The target was the DksA C4-type domain-containing protein from Amycolatopsis.

Target sequence: MGNVIHAEPTDLLAVIRLRRGVVGECRRVSHLVPLPAEGPIPMQLTALCGEIILPSDAEVLNRIGGMPCEACLARQARREYRALR

Starting binder sequence: GIYRGRVEINGVKYTIIITIDDKTDEIIEAEIIPDDGSPPEDLYILAYLNEDGHTIIVVVVDEENVYIAWYYLDKKTGELILEKKRVIPPPNQ

Co-folded model of the target and the binder:
Amino acid sequence: MGNVIHAEPTDLLAVIRLRRGVVGECRRVSHLVPLPAEGPIPMQLTALCGEIILPSDAEVLNRIGGMPCEACLARQARREYRALR
Amino acid sequence: GIYRGRVEINGVKYTIIITIDDKTDEIIEAEIIPDDGSPPEDLYILAYLNEDGHTIIVVVVDEENVYIAWYYLDKKTGELILEKKRVIPPPNQ
Repeated sequence: MGNVIHAEPTDLLAVIRLRRGVVGECRRVSHLVPLPAEGPIPMQLTALCGEIILPSDAEVLNRIGGMPCEACLARQARREYRALR
Repeated sequence: GIYRGRVEINGVKYTIIITIDDKTDEIIEAEIIPDDGSPPEDLYILAYLNEDGHTIIVVVVDEENVYIAWYYLDKKTGELILEKKRVIPPPNQ
């Protein structure tokens, strides 16, 4: 008699924006980026929308700032909707 | 505090209700309710308070579309004033 502990890493959903100077201001949107709960920061970050972000170009926000990435928002919403099925 | 706004989706009018913890500025609850008293459709709602402290981004999703609405948060009146809405269809084939 033993319990099987199913410990999946919980994705942390970070709000990430590119630092000033990396892209034009109209393209500096806030992305939602799943990060592993444990372990090293990946060499590249992949936002929910598919955008690849280098950690050195990224700033982390406590909440969505400025203009949100609409594709990220849509992807997160669809994920949550499906999870509630 | 409790804040209320309106949105129309597919010809149906809804009331959005957002509960924010005034001490932390965290959104505690988001609700969407049809104005005509009908049973809620199969909708899911998310809400985000923008870093500026006065914009609420509300995301509503049904089995087909995602609807994103931006509201001005009027703390004096308890109103959410709709400023912009977008519809995002499913990823296309």

All structures and binding outcomes here were predicted computationally, and none was measured.

## Mutant 1

The swaps Y48→Q and E51→D made the binder less likely to bind, by the model, than the starting design, which was the first reference. Binder Y48 had rested against target I64 and L73, whereas glutamine reached only I64. The shorter aspartate kept the backbone hydrogen bond to target I64 but lost the salt bridge to R17. Either loss could have mattered.

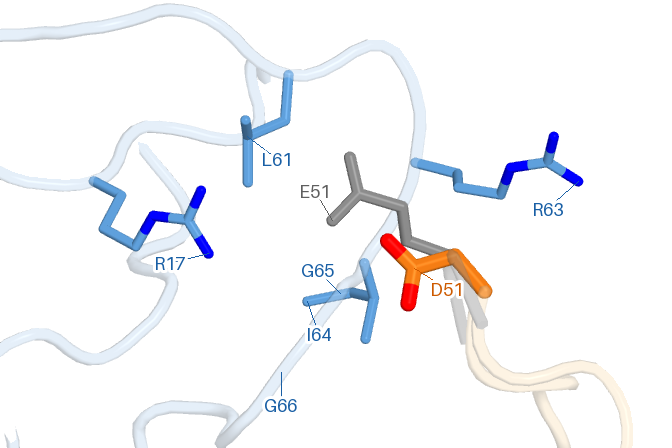
E51→D near target R17, R63, I64 and G65, with the old side chain gray, the new one orange and target residues blue. These views use one predicted model apiece and draw its polar contacts as dashes; the text counts only contacts that most of the models share.

## Mutant 2

L46→T, Y48→W and I88→F together were inferior by the score. Threonine gave up leucine's contacts with target A77 and E80, and tryptophan touched L73 but no longer I64. Binder F88 added target A71 but lost the backbone hydrogen bond to R78. The larger rings apparently did not compensate for these losses.

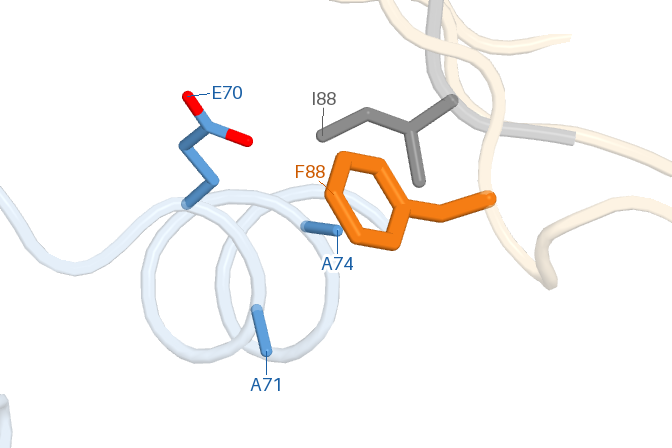
I88→F beside target E70, A71 and A74.

## Mutant 3

With D42→N and L43→I, the design was superior by the score. In this binder loop, D42 had only grazed target Y81, while N42 formed a backbone hydrogen bond with it and I43 came marginally within reach. Binder E63 also gained a hydrogen bond to Y81, suggesting a better fit around that tyrosine. This mutant became the reference.

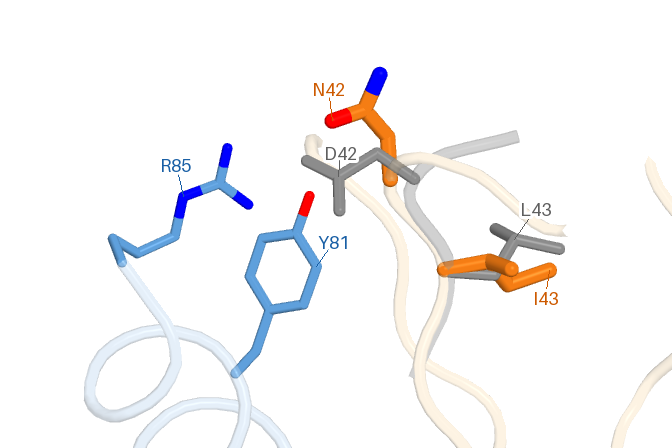
D42→N and L43→I near target Y81 and R85.

## Mutant 4

The model rated E51→W with I68→D far less likely to bind. It could not place the binder reliably, so the new contacts were unknown. Binder E51 had adjoined target I64 and G65, and I68 had lain against E70 and L73. An aspartate facing a glutamate and a leucine was plausibly unfavorable, though the tryptophan may also have contributed.

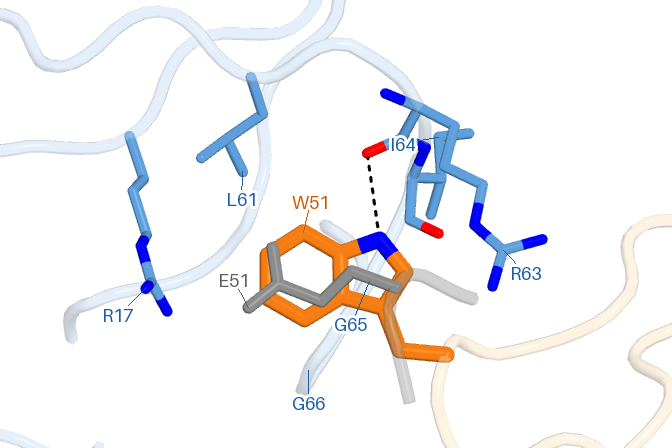
E51→W with target R17, L61 and R63 through G66.

## Mutant 5

Combining E51→M and R86→Y gave an inferior score. Methionine retained the backbone hydrogen bond to target I64 and spread across L61 and R63. Tyrosine replaced arginine's salt bridge to target E70 with a hydrogen bond and packing, while binder W70 lost contact with E70. Losing the charge pair may have outweighed the added packing.

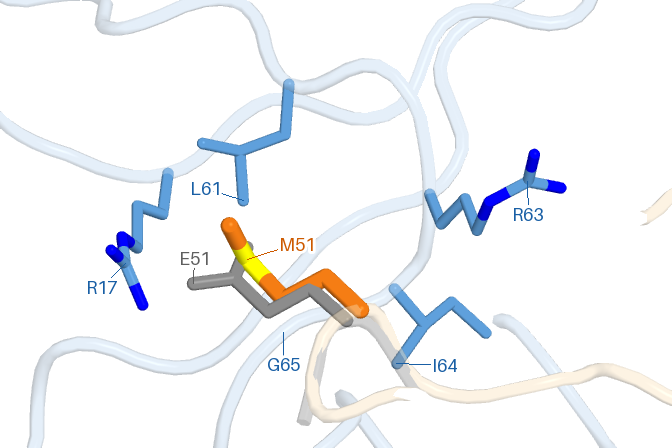
E51→M beside target L61, R63, I64 and G65.

## Mutant 6

The mutant carrying V59→I and V66→S was far inferior by the score. Binder I59 kept target L73 and added A77. However, V66 had nestled among A74, A77 and R78 on the target helix, and serine merely brushed A74 and R78. Removing this nonpolar cover was the likelier cause, although contacts with target Y81 were also lost.

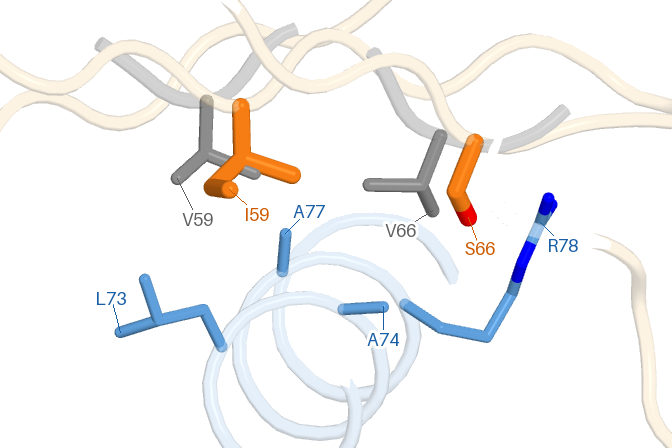
V66→S and V59→I opposite target L73, A74, A77 and R78.

## Mutant 7

Y48→F, E51→D and V61→E left the design far less likely to bind, by the model, and no dependable arrangement of the complex emerged. Binder V61 had sat against target A77, R78 and Y81. Burying a longer, charged side chain there was a plausible problem, but its effect could not be separated from the other swaps.

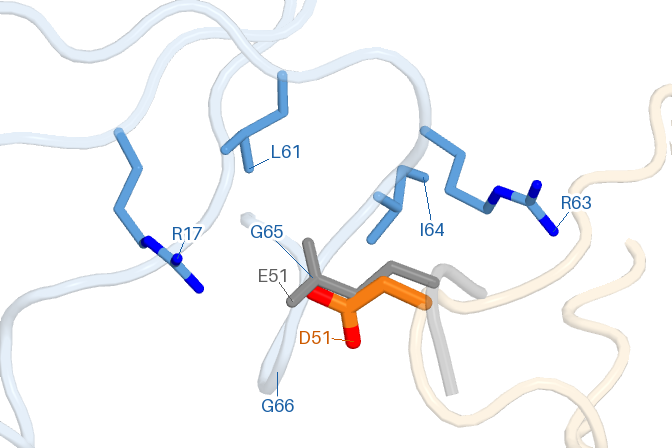
E51→D with target R17, L61 and R63 through G66.

## Mutant 8

By the score, L49→I with N50→S was inferior to the reference. Binder position 49 touched target R63 with either side chain. N50 had hydrogen-bonded to the backbone of target G66, whereas serine made only glancing contact with R63 and I64. Serine was probably too short to take over from the amide.

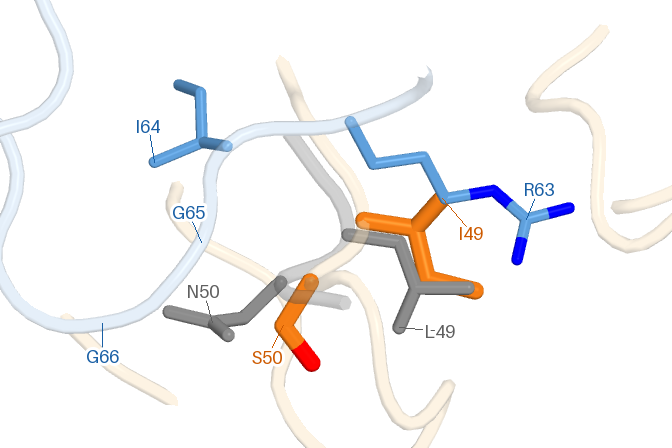
N50→S and L49→I along target R63 through G66.

## Mutant 9

Together, T24→D, I57→W and E63→W were far inferior by the score. Binder D24 lost a backbone hydrogen bond to target R63. W57 kept target P68 and added I64 and G66, but binder W70 lost P68, possibly through crowding. Binder E63 had made a hydrogen bond to target Y81 and a salt bridge to R85, and tryptophan supplied neither.

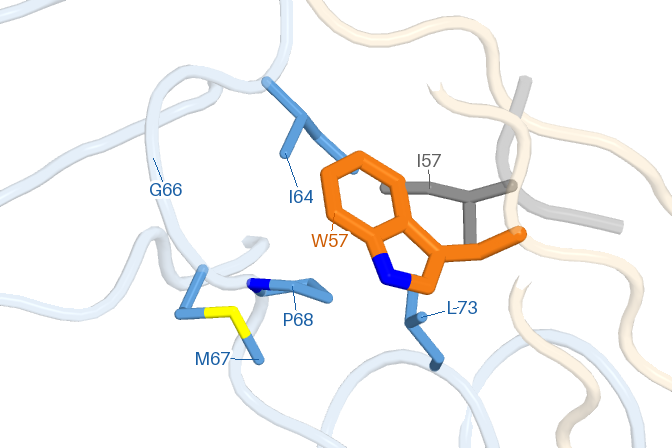
I57→W near target I64, G66, M67 and P68.

## Mutant 10

After I56→L and K85→M, the design was more likely to bind, by the model. Neither position contacted the target consistently, before or after, so direct contacts did not explain the result. Elsewhere, binder D25 exchanged its backbone hydrogen bond to target R63 for a salt bridge, and L49 and E51 gained backbone hydrogen bonds to the same arginine, suggesting an indirect effect. Both swaps were carried into the reference.

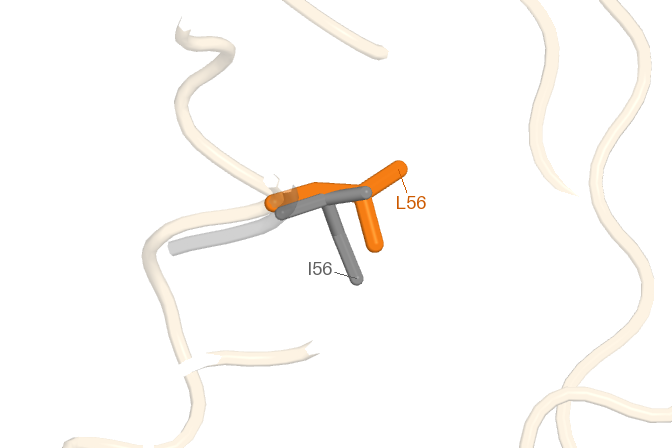
I56→L, with no target residue close enough to be drawn.

## Mutant 11

V61→I paired with I68→N proved far inferior by the score. Binder I61 met the same target residues as valine (A77, R78 and Y81), but nearby E63 lost its hold on Y81. N68 hydrogen-bonded to the backbone of target E70 in place of isoleucine's packing against E70 and L73. Extra bulk at 61 and lost nonpolar contact at 68 were both credible causes.

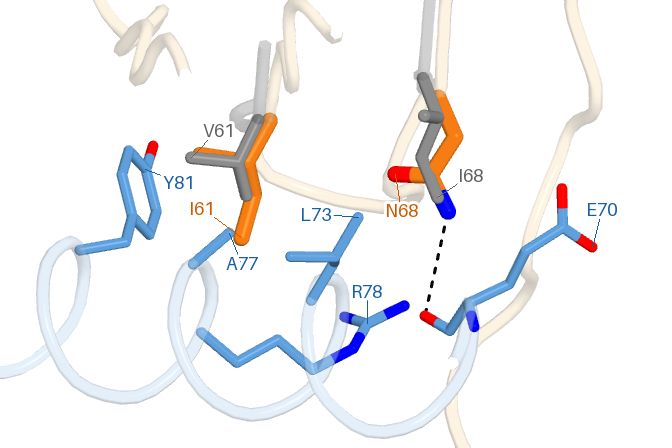
V61→I and I68→N facing target E70, L73, A77, R78 and Y81.

## Mutant 12

With N50→D and V61→Q, modelled binding became far less likely, and the binder's position was too uncertain to assign contacts. Aspartate lacks the amide donor that binder N50 probably offered to the backbone of target G66. Glutamine, like the earlier glutamate, may have been too long and polar for the space beside target A77.

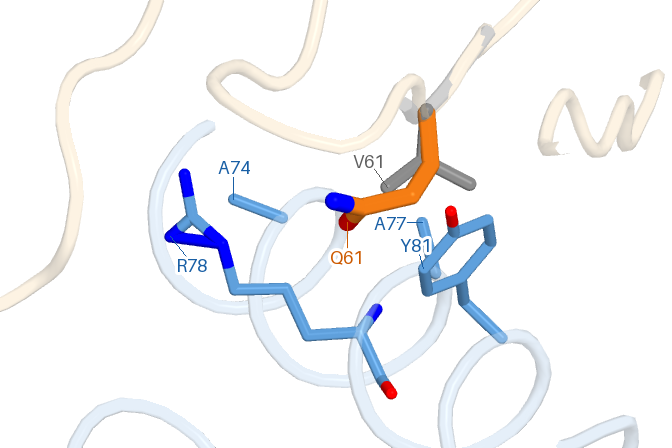
V61→Q with target A74, A77, R78 and Y81.

## Mutant 13

The combination of Y44→D, L46→K and V61→A was superior by the score. Binder position 44 traded contacts with target E80 and L84 for contact with Y81 and a salt bridge to R85, which binder E63 relinquished. K46 formed a salt bridge to target E80 in place of leucine's packing against Q76, A77 and E80. The smaller A61 kept target A77 and Y81 but lost R78. Matching the target's charges probably helped, though no swap was tested alone. All three entered the reference.

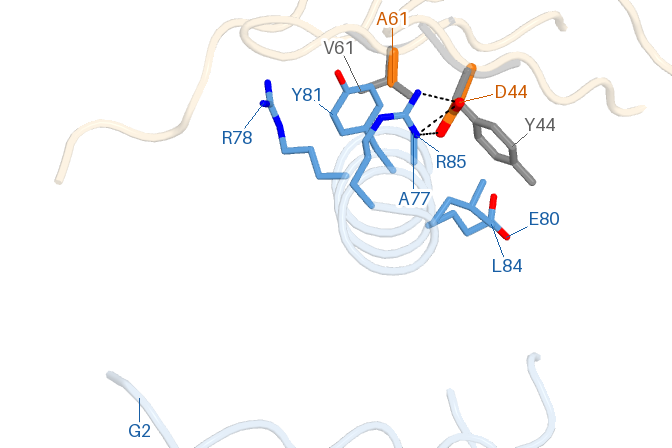
Y44→D and V61→A near target A77, E80, Y81, L84 and R85.

## Mutant 14

V66→W and P91→Y made binding far less likely, by the model, which found no trustworthy placement. Binder P91 had scarcely reached target R78, whereas V66 had fitted against A74, A77 and R78. Tryptophan was probably too large for this close approach, just as serine may have been too small and polar.

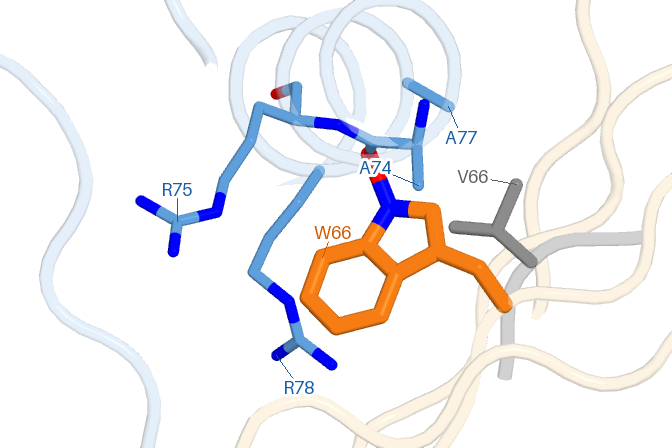
V66→W with target A74, R75, A77 and R78.

## Mutant 15

The score was inferior for D44→V with W70→H. Valine touched target E80, Y81 and L84 but could not retain the salt bridge to R85, and binder N42, A61 and E63 each lost an interaction with Y81. Histidine kept target P68 and hydrogen-bonded to E70 instead of lying against it. The lost charge pair and the smaller ring may both have contributed.

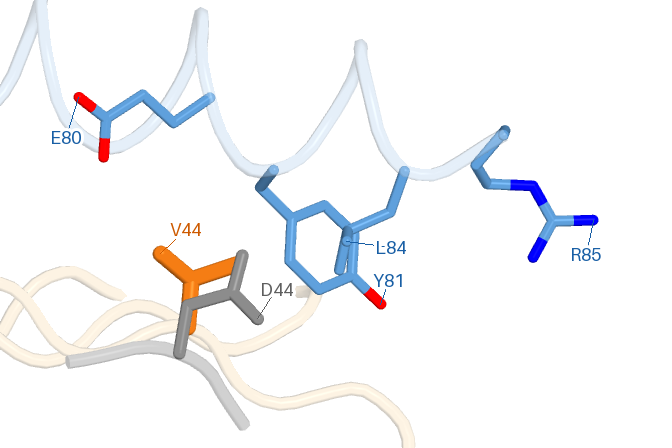
D44→V beside target E80, Y81, L84 and R85.

## Mutant 16

A binder bearing L49→Q and V59→F was far less likely to bind, by the model, and its contacts could not be established. Binder L49 had made a backbone hydrogen bond to target R63, and V59 had touched L73. A phenyl ring at 59 might have held the binder's sheet away from the target helix.

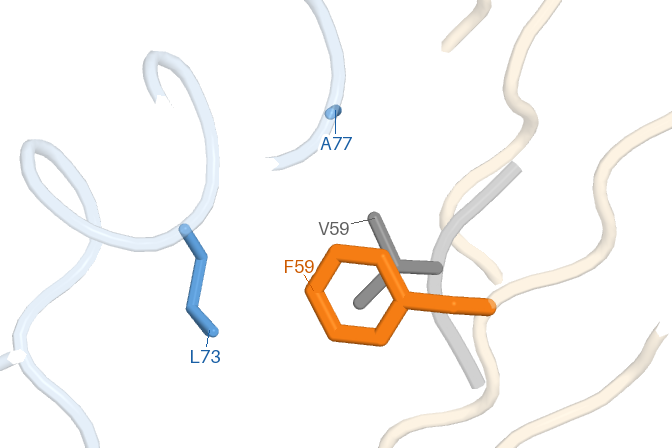
V59→F with target L73 and A77.

## Mutant 17

N42→G, D44→R and I88→F produced a far inferior score. Glycine preserved the backbone hydrogen bond to target Y81. Binder R44 touched target Y81 and L84, but replaced the salt bridge to R85 with a like charge that was probably unfavorable. F88 added contact with target E70 and, as in mutant 2, lost the backbone hydrogen bond to R78.

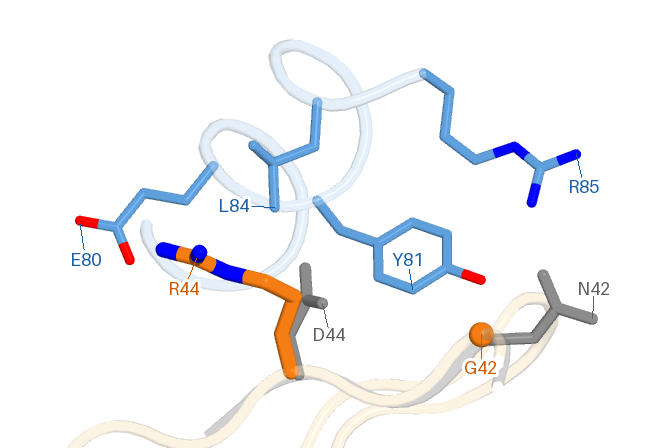
D44→R and N42→G near target E80, Y81, L84 and R85.

## Mutant 18

Y48→S with R86→N was far inferior to the reference by the score. Binder Y48 had spanned target I64 and L73, and serine kept no lasting contact. Asparagine still touched target E70, with a hydrogen bond replacing the salt bridge. Binder D25, L49 and I57 also lost interactions with target R63 or I64, suggesting a looser fit along that loop.

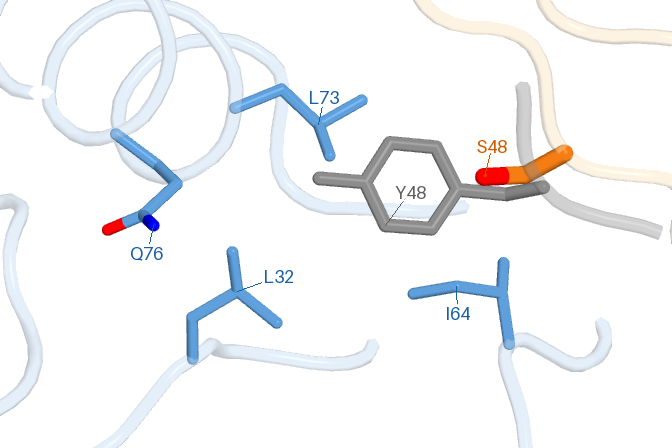
Y48→S near target L32, I64, L73 and Q76.

## Mutant 19

The model judged D44→Q, K46→Y and N50→F together far less likely to bind. Binder Q44 and Y46 still lay against the target helix, but the salt bridges to R85 and E80 were gone. F50 contacted target I64, G66 and P68 at the expense of hydrogen bonds to R63 and G66, and binder L49 and E51 lost their backbone hydrogen bonds too. Packing appeared to be a poor substitute for these polar pairings.

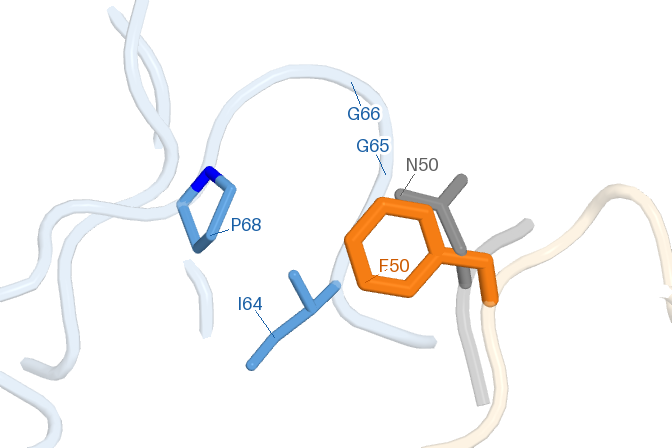
N50→F beside target I64, G65, G66 and P68.

## Final design

The best design was mutant 13, which was far superior to the start by the score and had a confidently predicted interface. It carried D42→N, L43→I, Y44→D, L46→K, I56→L, V61→A and K85→M.

Final binder sequence: GIYRGRVEINGVKYTIIITIDDKTDEIIEAEIIPDDGSPPENIDIKAYLNEDGHTLIVVVADEENVYIAWYYLDKKTGELILEKMRVIPPPNQ

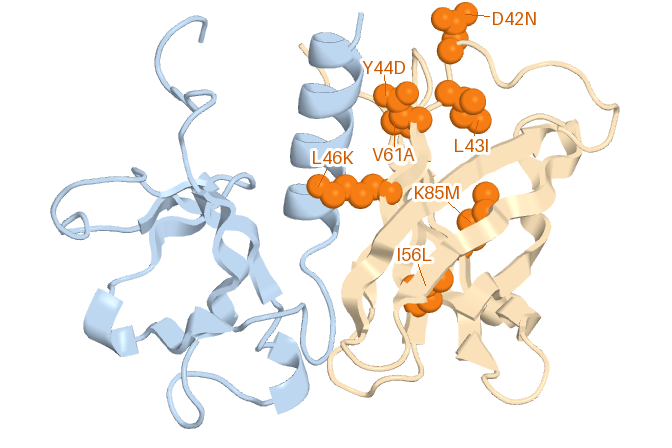
The whole final complex, with the target pale blue, the binder pale orange and side chains that differ from the start as orange spheres.

## What the predictions favored

Because swaps always came in groups, preferences at single positions were inferred. The predictions favored a compact nonpolar surface against the target helix from E70 to Y81, supplied by binder V59, A61, V66 and I68. Beside it, binder Y48 bridged target I64 and L73, I57 and W70 covered P68, and I88 met A74.

Around this core they favored complementary charges: binder D44 with target R85, K46 with E80, R86 with E70, and D25 with R63. Binder residues 49 to 51 hydrogen-bonded to the target loop from R63 to G66, with asparagine preferred at 50, while binder N42 and E63 engaged target Y81.

The binder changes that the predictions argued against were large rings at 57, 59 or 66, polar side chains at 66 or 68, and residues larger than valine at 61. Replacing Y48, or trading the surrounding salt bridges and hydrogen bonds for extra packing, was also disfavored.